User: The target is UPF0235 protein E6J72_11865 from a Deltaproteobacteria bacterium: MTAGDVKRAVLHVRVVPRAARAALTRDQAGRWRAHVTAPPIDGAANRALVALLADRLGLPKRAFALLRGERGRDKIVAVEGASAAEIDTRLGDVVSRVDKTPRRG

The starting antibody Fv is: VH: QVQLQQSGTELMRPGASVKISCKAFGYTFTDYIMNWMKQRPGQGLDWIGYIDPSDDDTTNNRKFKGKATLTVDRSSSTAYMELSSLTSEDSAVYYCARFDRKRQGLDYWGQGTLVTVSA VL: DIVLTQSPTYLAVSLGQRATISCRASESVDYYGTSFLHWYQQKPGQPPKLLIYRASRLDSGIPARFSGSGSRTDFTLTINPVETDDVATYYCQQTRYDPVTFGSGTKLEIK

In silico complex, binder last:
Amino acid sequence: MTAGDVKRAVLHVRVVPRAARAALTRDQAGRWRAHVTAPPIDGAANRALVALLADRLGLPKRAFALLRGERGRDKIVAVEGASAAEIDTRLGDVVSRVDKTPRRG
Amino acid sequence: QVQLQQSGTELMRPGASVKISCKAFGYTFTDYIMNWMKQRPGQGLDWIGYIDPSDDDTTNNRKFKGKATLTVDRSSSTAYMELSSLTSEDSAVYYCARFDRKRQGLDYWGQGTLVTVSA
Amino acid sequence: DIVLTQSPTYLAVSLGQRATISCRASESVDYYGTSFLHWYQQKPGQPPKLLIYRASRLDSGIPARFSGSGSRTDFTLTINPVETDDVATYYCQQTRYDPVTFGSGTKLEIK
Repeated sequence: MTAGDVKRAVLHVRVVPRAARAALTRDQAGRWRAHVTAPPIDGAANRALVALLADRLGLPKRAFALLRGERGRDKIVAVEGASAAEIDTRLGDVVSRVDKTPRRG
Repeated sequence: QVQLQQSGTELMRPGASVKISCKAFGYTFTDYIMNWMKQRPGQGLDWIGYIDPSDDDTTNNRKFKGKATLTVDRSSSTAYMELSSLTSEDSAVYYCARFDRKRQGLDYWGQGTLVTVSA
Repeated sequence: DIVLTQSPTYLAVSLGQRATISCRASESVDYYGTSFLHWYQQKPGQPPKLLIYRASRLDSGIPARFSGSGSRTDFTLTINPVETDDVATYYCQQTRYDPVTFGSGTKLEIK
């Protein structure tokens, strides 16, 4: 980050492709898992991940960058405009609201 | 040095289509999304949309849905905008501009392409 | 869509004086205290040029007499002192929401 005090968050997310529906959950270790309906090919899963995060965080897709994991399920995503703590708190709140909705099975 | 070079003036008839190019120099083309804007004479700027050259992902302003089609040719580092079914309302200067993710703004602009549509 | 209302539409300022241009957004363009609001300068026959990004950050190569301030819905571009090179139209822009929108512009003239 070269612009001084520009806020940026770095997220570690595991992608679960071919999911029945898009969802964001925490695993037992507290890591983020992004369930996406897209297949695990040619960046379709990566595009679906960014779309999911943008929707859940209320930011445009242009605020996100895939830093690592173009291939593979473990992704590192940069989010411009907020700190890691702010993003983690926001995602935690969003997941809690979704968890209050009746779950499939 | 970052530079965006657009194609030249287009003199068009109503009902035709036109394709404007924007060639990128001095940076990795696939690292930045490319935006397009319209500016009619003496008026402000309208955002048409953008395309991500890395995966062809596009987002268009609903105002231009069906009017503007955005594409890229990665091998020539060139972005394209096609305007279809031209009317006099499409007469304007059109700009391409690079989006800088850290700034969250448009840091380099092409010189503009004048499109004139007249009967 | 976010409407950006600029005022004044036309601004005449004497050389060496302060010019103040306002941009008001129809709703907040902030995210956790980061303003996605930018300022551009456009001279006749030229494309817009980025001046200020994220409300208050001066872009590289832009003279320090340009400054930006504000948050949420109310933003100001200040030029102090005004020089002849500053004759141009100034636009604010928000990138917080799709579609990206611009203000209608403020034309600065020297009186």

Where does it sit?

Reply: Structures and binding outcomes here are all computed, not measured. Numbering runs sequentially along each chain. The antibody surrounds target Arg62 and forms salt bridges with it and with target Arg47 and Lys61. Light-chain aromatics cover target Leu57, Leu59, Gly81 and Ala82.

User: What happens in the first trial, heavy-chain R101N with light-chain Y31M and R96L?

Reply: Heavy-chain Arg101 grazes the target around Phe64. Light-chain Tyr31 and Arg96 hydrogen-bond to the target backbone at Leu57 and Gly58 respectively. The result is a large predicted loss, with no reliable pose. Neither light-chain replacement can make a side-chain bond like the old one, which may contribute.

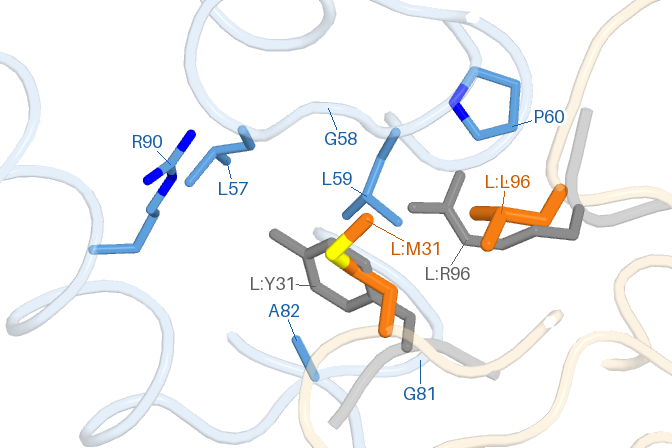
Light-chain Y31M and R96L near target Leu57 and Gly58, with old side chains gray, new ones orange and target residues blue. Dashes in these pictures mark polar contacts in a single prediction; only those that persist from model to model count as bonds in the text.

User: And light-chain Y97E alone?

Reply: Light-chain Tyr97 bonds through its backbone to target Arg62. Predicted affinity falls sharply, and the antibody cannot be placed confidently. An extra acid beside light-chain Asp98 may disturb the loop.

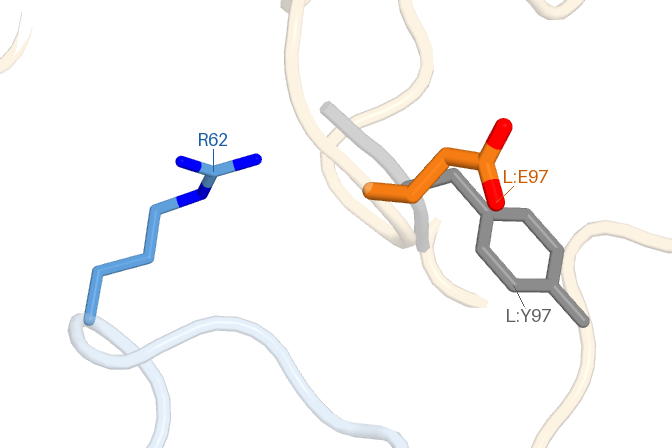
Light-chain Y97E beside target Arg62.

User: What about heavy-chain R101I with light-chain Y31I?

Reply: Heavy-chain Arg101 makes only glancing contacts, while light-chain Tyr31 rests against target Leu57, Leu59 and Ala82. Computed binding goes down steeply, leaving no dependable pose. Losing the tyrosine is a plausible cause, though it is not isolated.

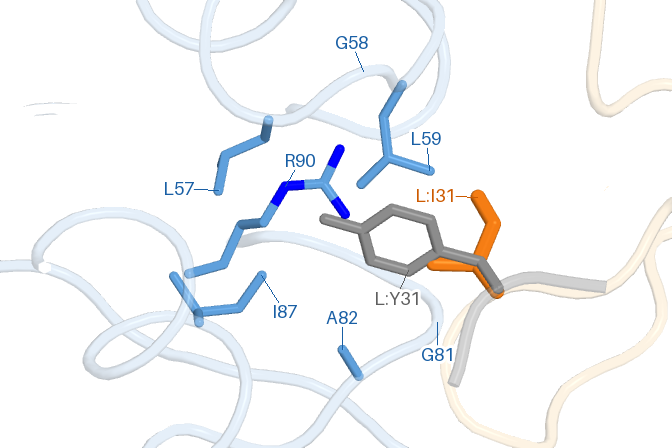
Light-chain Y31I, overlaid on the earlier pose, near target Leu57, Leu59 and Ala82.

User: How do light-chain Y31F and F36M fare?

Reply: Light-chain Tyr31 bonds to target Leu57, and light-chain Phe36 lies against target Gly81. The pair comes out behind in the prediction. Light-chain Phe31 still packs but lacks the bond, and light-chain Met36 only brushes target Glu80. Either the lost hydroxyl or the lost ring could matter.

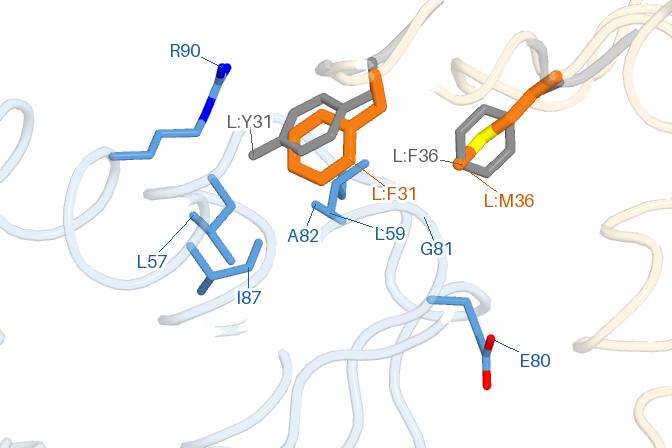
Light-chain Y31F and F36M near target Leu57, Glu80 and Gly81.

User: What of heavy-chain F99L with light-chain R96L?

Reply: Heavy-chain Phe99 presses against target Arg62, and light-chain Arg96 bonds to target Gly58. Predicted affinity is lower. Both leucines make only faint contact, and light-chain Tyr97 loses its bond to target Arg62. Leucine probably cannot supply the flat ring or the hydrogen-bond donor.

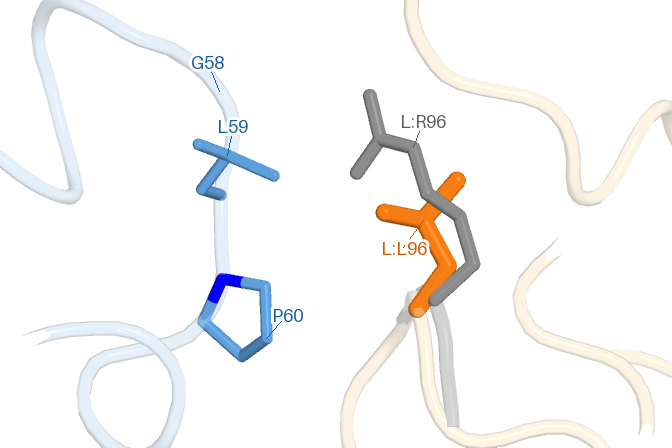
Light-chain R96L near target Gly58, Leu59 and Pro60.

User: And heavy-chain D55S with light-chain V100S?

Reply: Heavy-chain Asp55 forms a salt bridge with target Arg47, and light-chain Val100 grazes target Arg62. The predicted loss is large, and no trustworthy pose emerges. Removing the charge pair or the valine's support for its loop could be responsible.

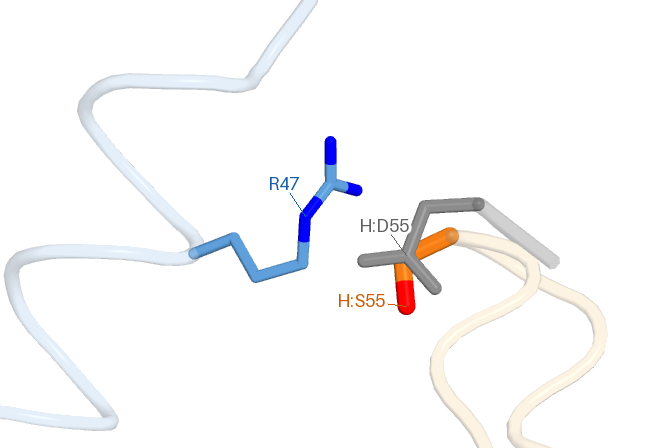
Heavy-chain D55S, overlaid on the earlier pose, beside target Arg47.

User: What about heavy-chain K102R with light-chain Y32F and T95I?

Reply: Heavy-chain Lys102 skims target Val6 and Glu80. Light-chain Tyr32 lies against target Glu86 and Arg90, and its backbone bonds to target Lys7, as that of light-chain Thr95 does to target Arg62. Predicted affinity rises, so this replaces the start as the best design so far.

Both backbone bonds persist, and light-chain Phe32 adds contact with target Ala82. Heavy-chain Arg102, despite the like charge of target Arg8 nearby, forms a salt bridge with target Glu80, as does light-chain Arg54. These pairings may help, but no substitution earns sole credit.

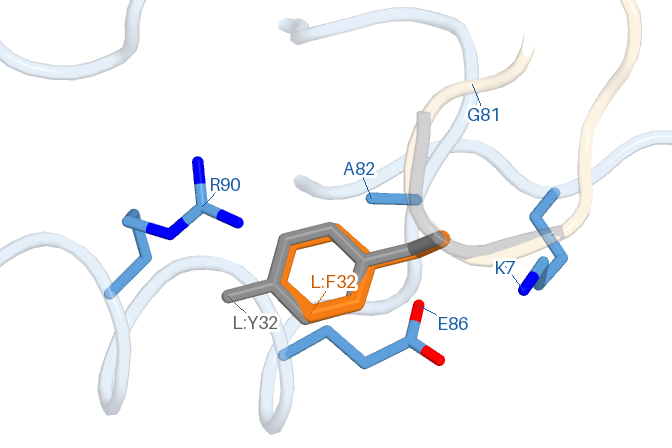
Light-chain Y32F near target Lys7, Ala82, Glu86 and Arg90.

User: What does light-chain Y53L do?

Reply: This framework tyrosine lightly touches target Ala3 and Val6. Computed binding goes up, and the substitution is kept. The leucine has no lasting target contact, but heavy-chain Arg102 gains a salt bridge to target Asp5, and heavy-chain Thr59 bonds to target Lys61. Light-chain Thr34 loses its bond to target Gly81. The smaller side chain may let the interface resettle.

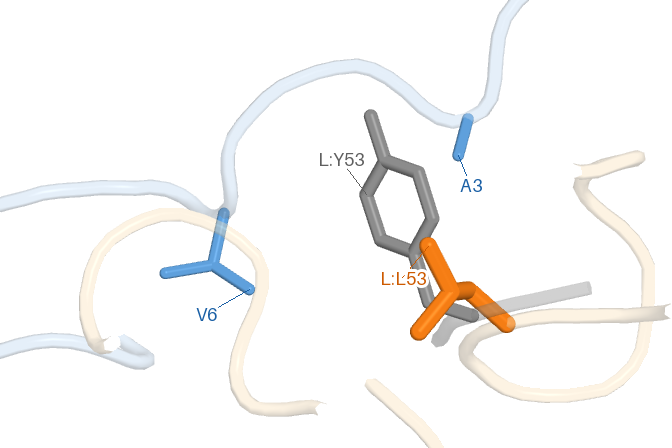
Light-chain Y53L near target Ala3 and Val6.

User: And light-chain T34V?

Reply: Light-chain Thr34 now only brushes target Lys7 and Gly81. The variant comes out behind in the prediction. Valine brushes the same residues, but light-chain Phe32 loses its backbone bond to target Lys7, so the hydroxyl may help position the loop.

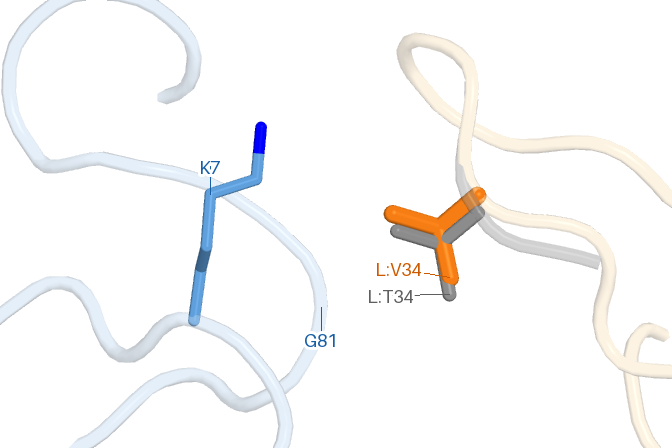
Light-chain T34V near target Lys7 and Gly81.

User: How about light-chain L53I, L58N and Y97D?

Reply: Light-chain Leu53 has no steady contact, light-chain Leu58 grazes target Met1 and Ala3, and light-chain Tyr97 now just skims target Arg62. Predicted affinity falls. Light-chain Asp97 makes a backbone bond to target Arg62, but heavy-chain bonds to target Lys61 and Val6 disappear. An acid here may again be unfavorable, though the other substitutions cloud the cause.

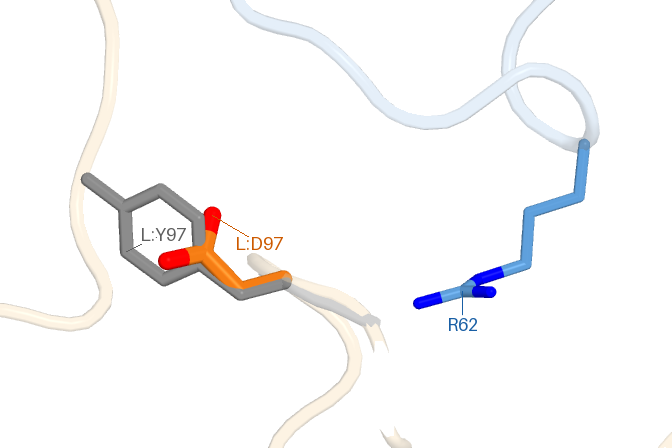
Light-chain Y97D beside target Arg62.

User: What happens with light-chain R57V?

Reply: Light-chain Arg57 rests on target Ala3. Predicted affinity is about the same, and the arginine stays. Valine grazes target Ala3 and Gly4, and light-chain Phe32 loses its bond to target Lys7, suggesting that this bond alone does not explain the T34V result.

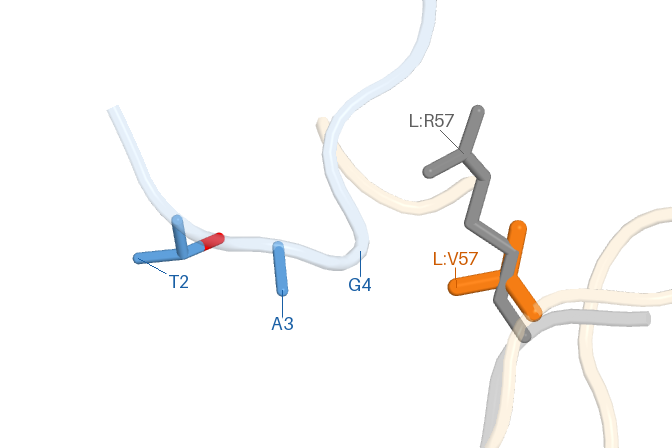
Light-chain R57V near target Thr2, Ala3 and Gly4.

User: And heavy-chain Y50P with light-chain Y97K?

Reply: Both tyrosines lightly touch target Arg62, and the heavy-chain one also brushes target Lys61. This trial brings a predicted gain and becomes the best design so far. The proline makes no stable contact, the new lysine only skims target Arg62, and heavy-chain Thr59 loses its bond to target Lys61. The contacts do not explain the gain.

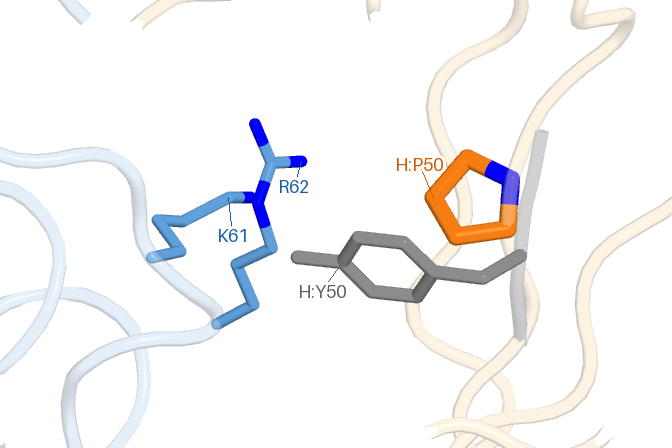
Heavy-chain Y50P near target Lys61 and Arg62.

User: How do heavy-chain F99Y and light-chain R96K fare?

Reply: Heavy-chain Phe99 still lies against target Arg62, and light-chain Arg96 bonds to target Gly58. Predicted affinity is much lower. The tyrosine keeps the packing, but the lysine loses the bond, and heavy-chain bonds to the target backbone at Val6 and Arg62 also vanish. Lysine's shorter reach or crowding by the added hydroxyl could be the cause.

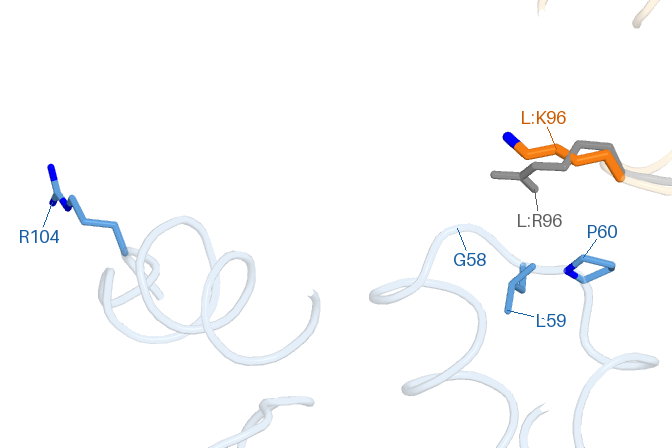
Light-chain R96K near target Gly58, Leu59 and Pro60.

User: What about heavy-chain R103S with light-chain D98W?

Reply: Heavy-chain Arg103 grazes target Gly4 through Val6, and light-chain Asp98 forms a salt bridge with target Arg62. The variant comes out far behind in the prediction, without a reliable pose. Swapping that charge partner for a bulky ring is the likelier cause, though it is not tested alone.

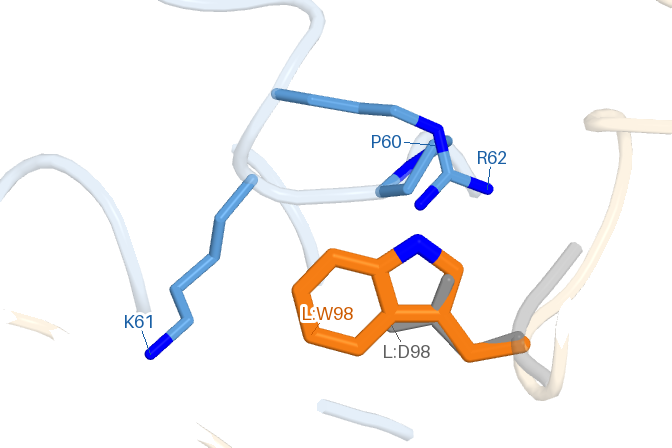
Light-chain D98W, overlaid on the earlier pose, near target Pro60, Lys61 and Arg62.

User: And light-chain G33N with K97Y?

Reply: Light-chain Gly33 has no steady contact, and light-chain Lys97 skims target Arg62. Computed binding is essentially unchanged, so neither substitution is kept. The asparagine brushes target Lys7 and Glu86, and the tyrosine target Arg62. A bond to target Gly81 returns while one to target Lys7 goes. This hints, without proof, that light-chain Lys97 matters little in the earlier gain.

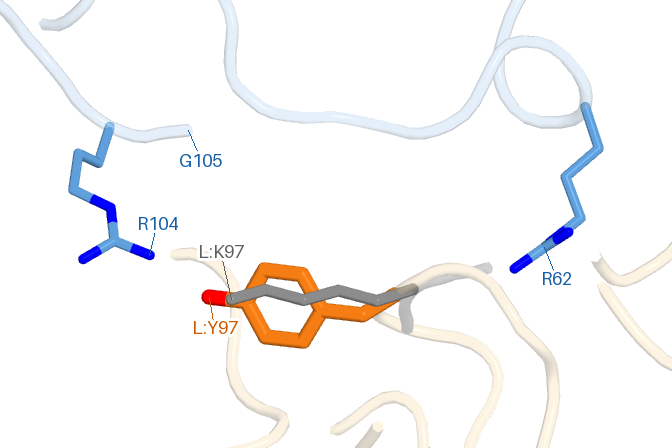
Light-chain K97Y near target Arg62, Arg104 and Gly105.

User: Which design is best overall?

Reply: The one carrying heavy-chain Y50P and K102R with light-chain Y32F, Y53L, T95I and Y97K. Its predicted affinity is far higher than the start's, and its interface is modelled confidently.

Its sequence is: VH: QVQLQQSGTELMRPGASVKISCKAFGYTFTDYIMNWMKQRPGQGLDWIGPIDPSDDDTTNNRKFKGKATLTVDRSSSTAYMELSSLTSEDSAVYYCARFDRRRQGLDYWGQGTLVTVSA VL: DIVLTQSPTYLAVSLGQRATISCRASESVDYFGTSFLHWYQQKPGQPPKLLILRASRLDSGIPARFSGSGSRTDFTLTINPVETDDVATYYCQQIRKDPVTFGSGTKLEIK

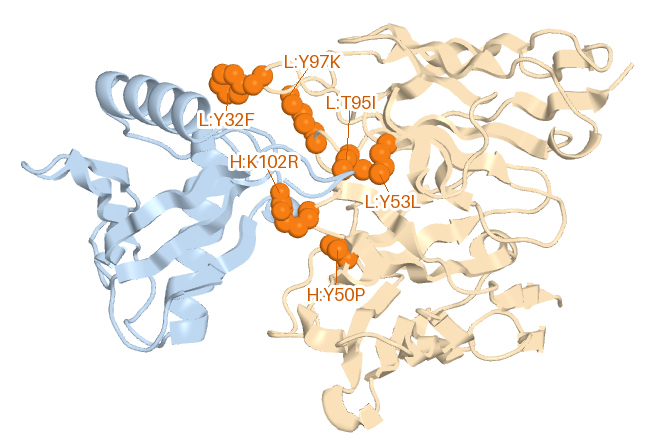
The final complex, with the target pale blue, the antibody pale orange and changed side chains as orange spheres.

User: What does this target want from a binder?

Reply: The predictions favor enclosing target Arg62 with an acid at light-chain 98, a phenyl ring at heavy-chain 99, and hydrogen bonds from heavy-chain Gln104 and the backbone of light-chain Ile95. Complementary charges flank it: heavy-chain Asp57 meets target Lys61, and heavy-chain Arg102 meets target Asp5 and Glu80. Light-chain Tyr31 and Arg96 suit the target backbone at Leu57 and Gly58, while a ring at light-chain 32 covers target Glu86 and Arg90. At the margins, the predictions prefer leucine to tyrosine at light-chain 53, and threonine to valine at light-chain 34.

They disfavor acids at light-chain 97. They also argue against replacing light-chain Tyr31, Arg96 or Asp98, or heavy-chain Asp55 or Phe99, although that evidence comes only from combined substitutions.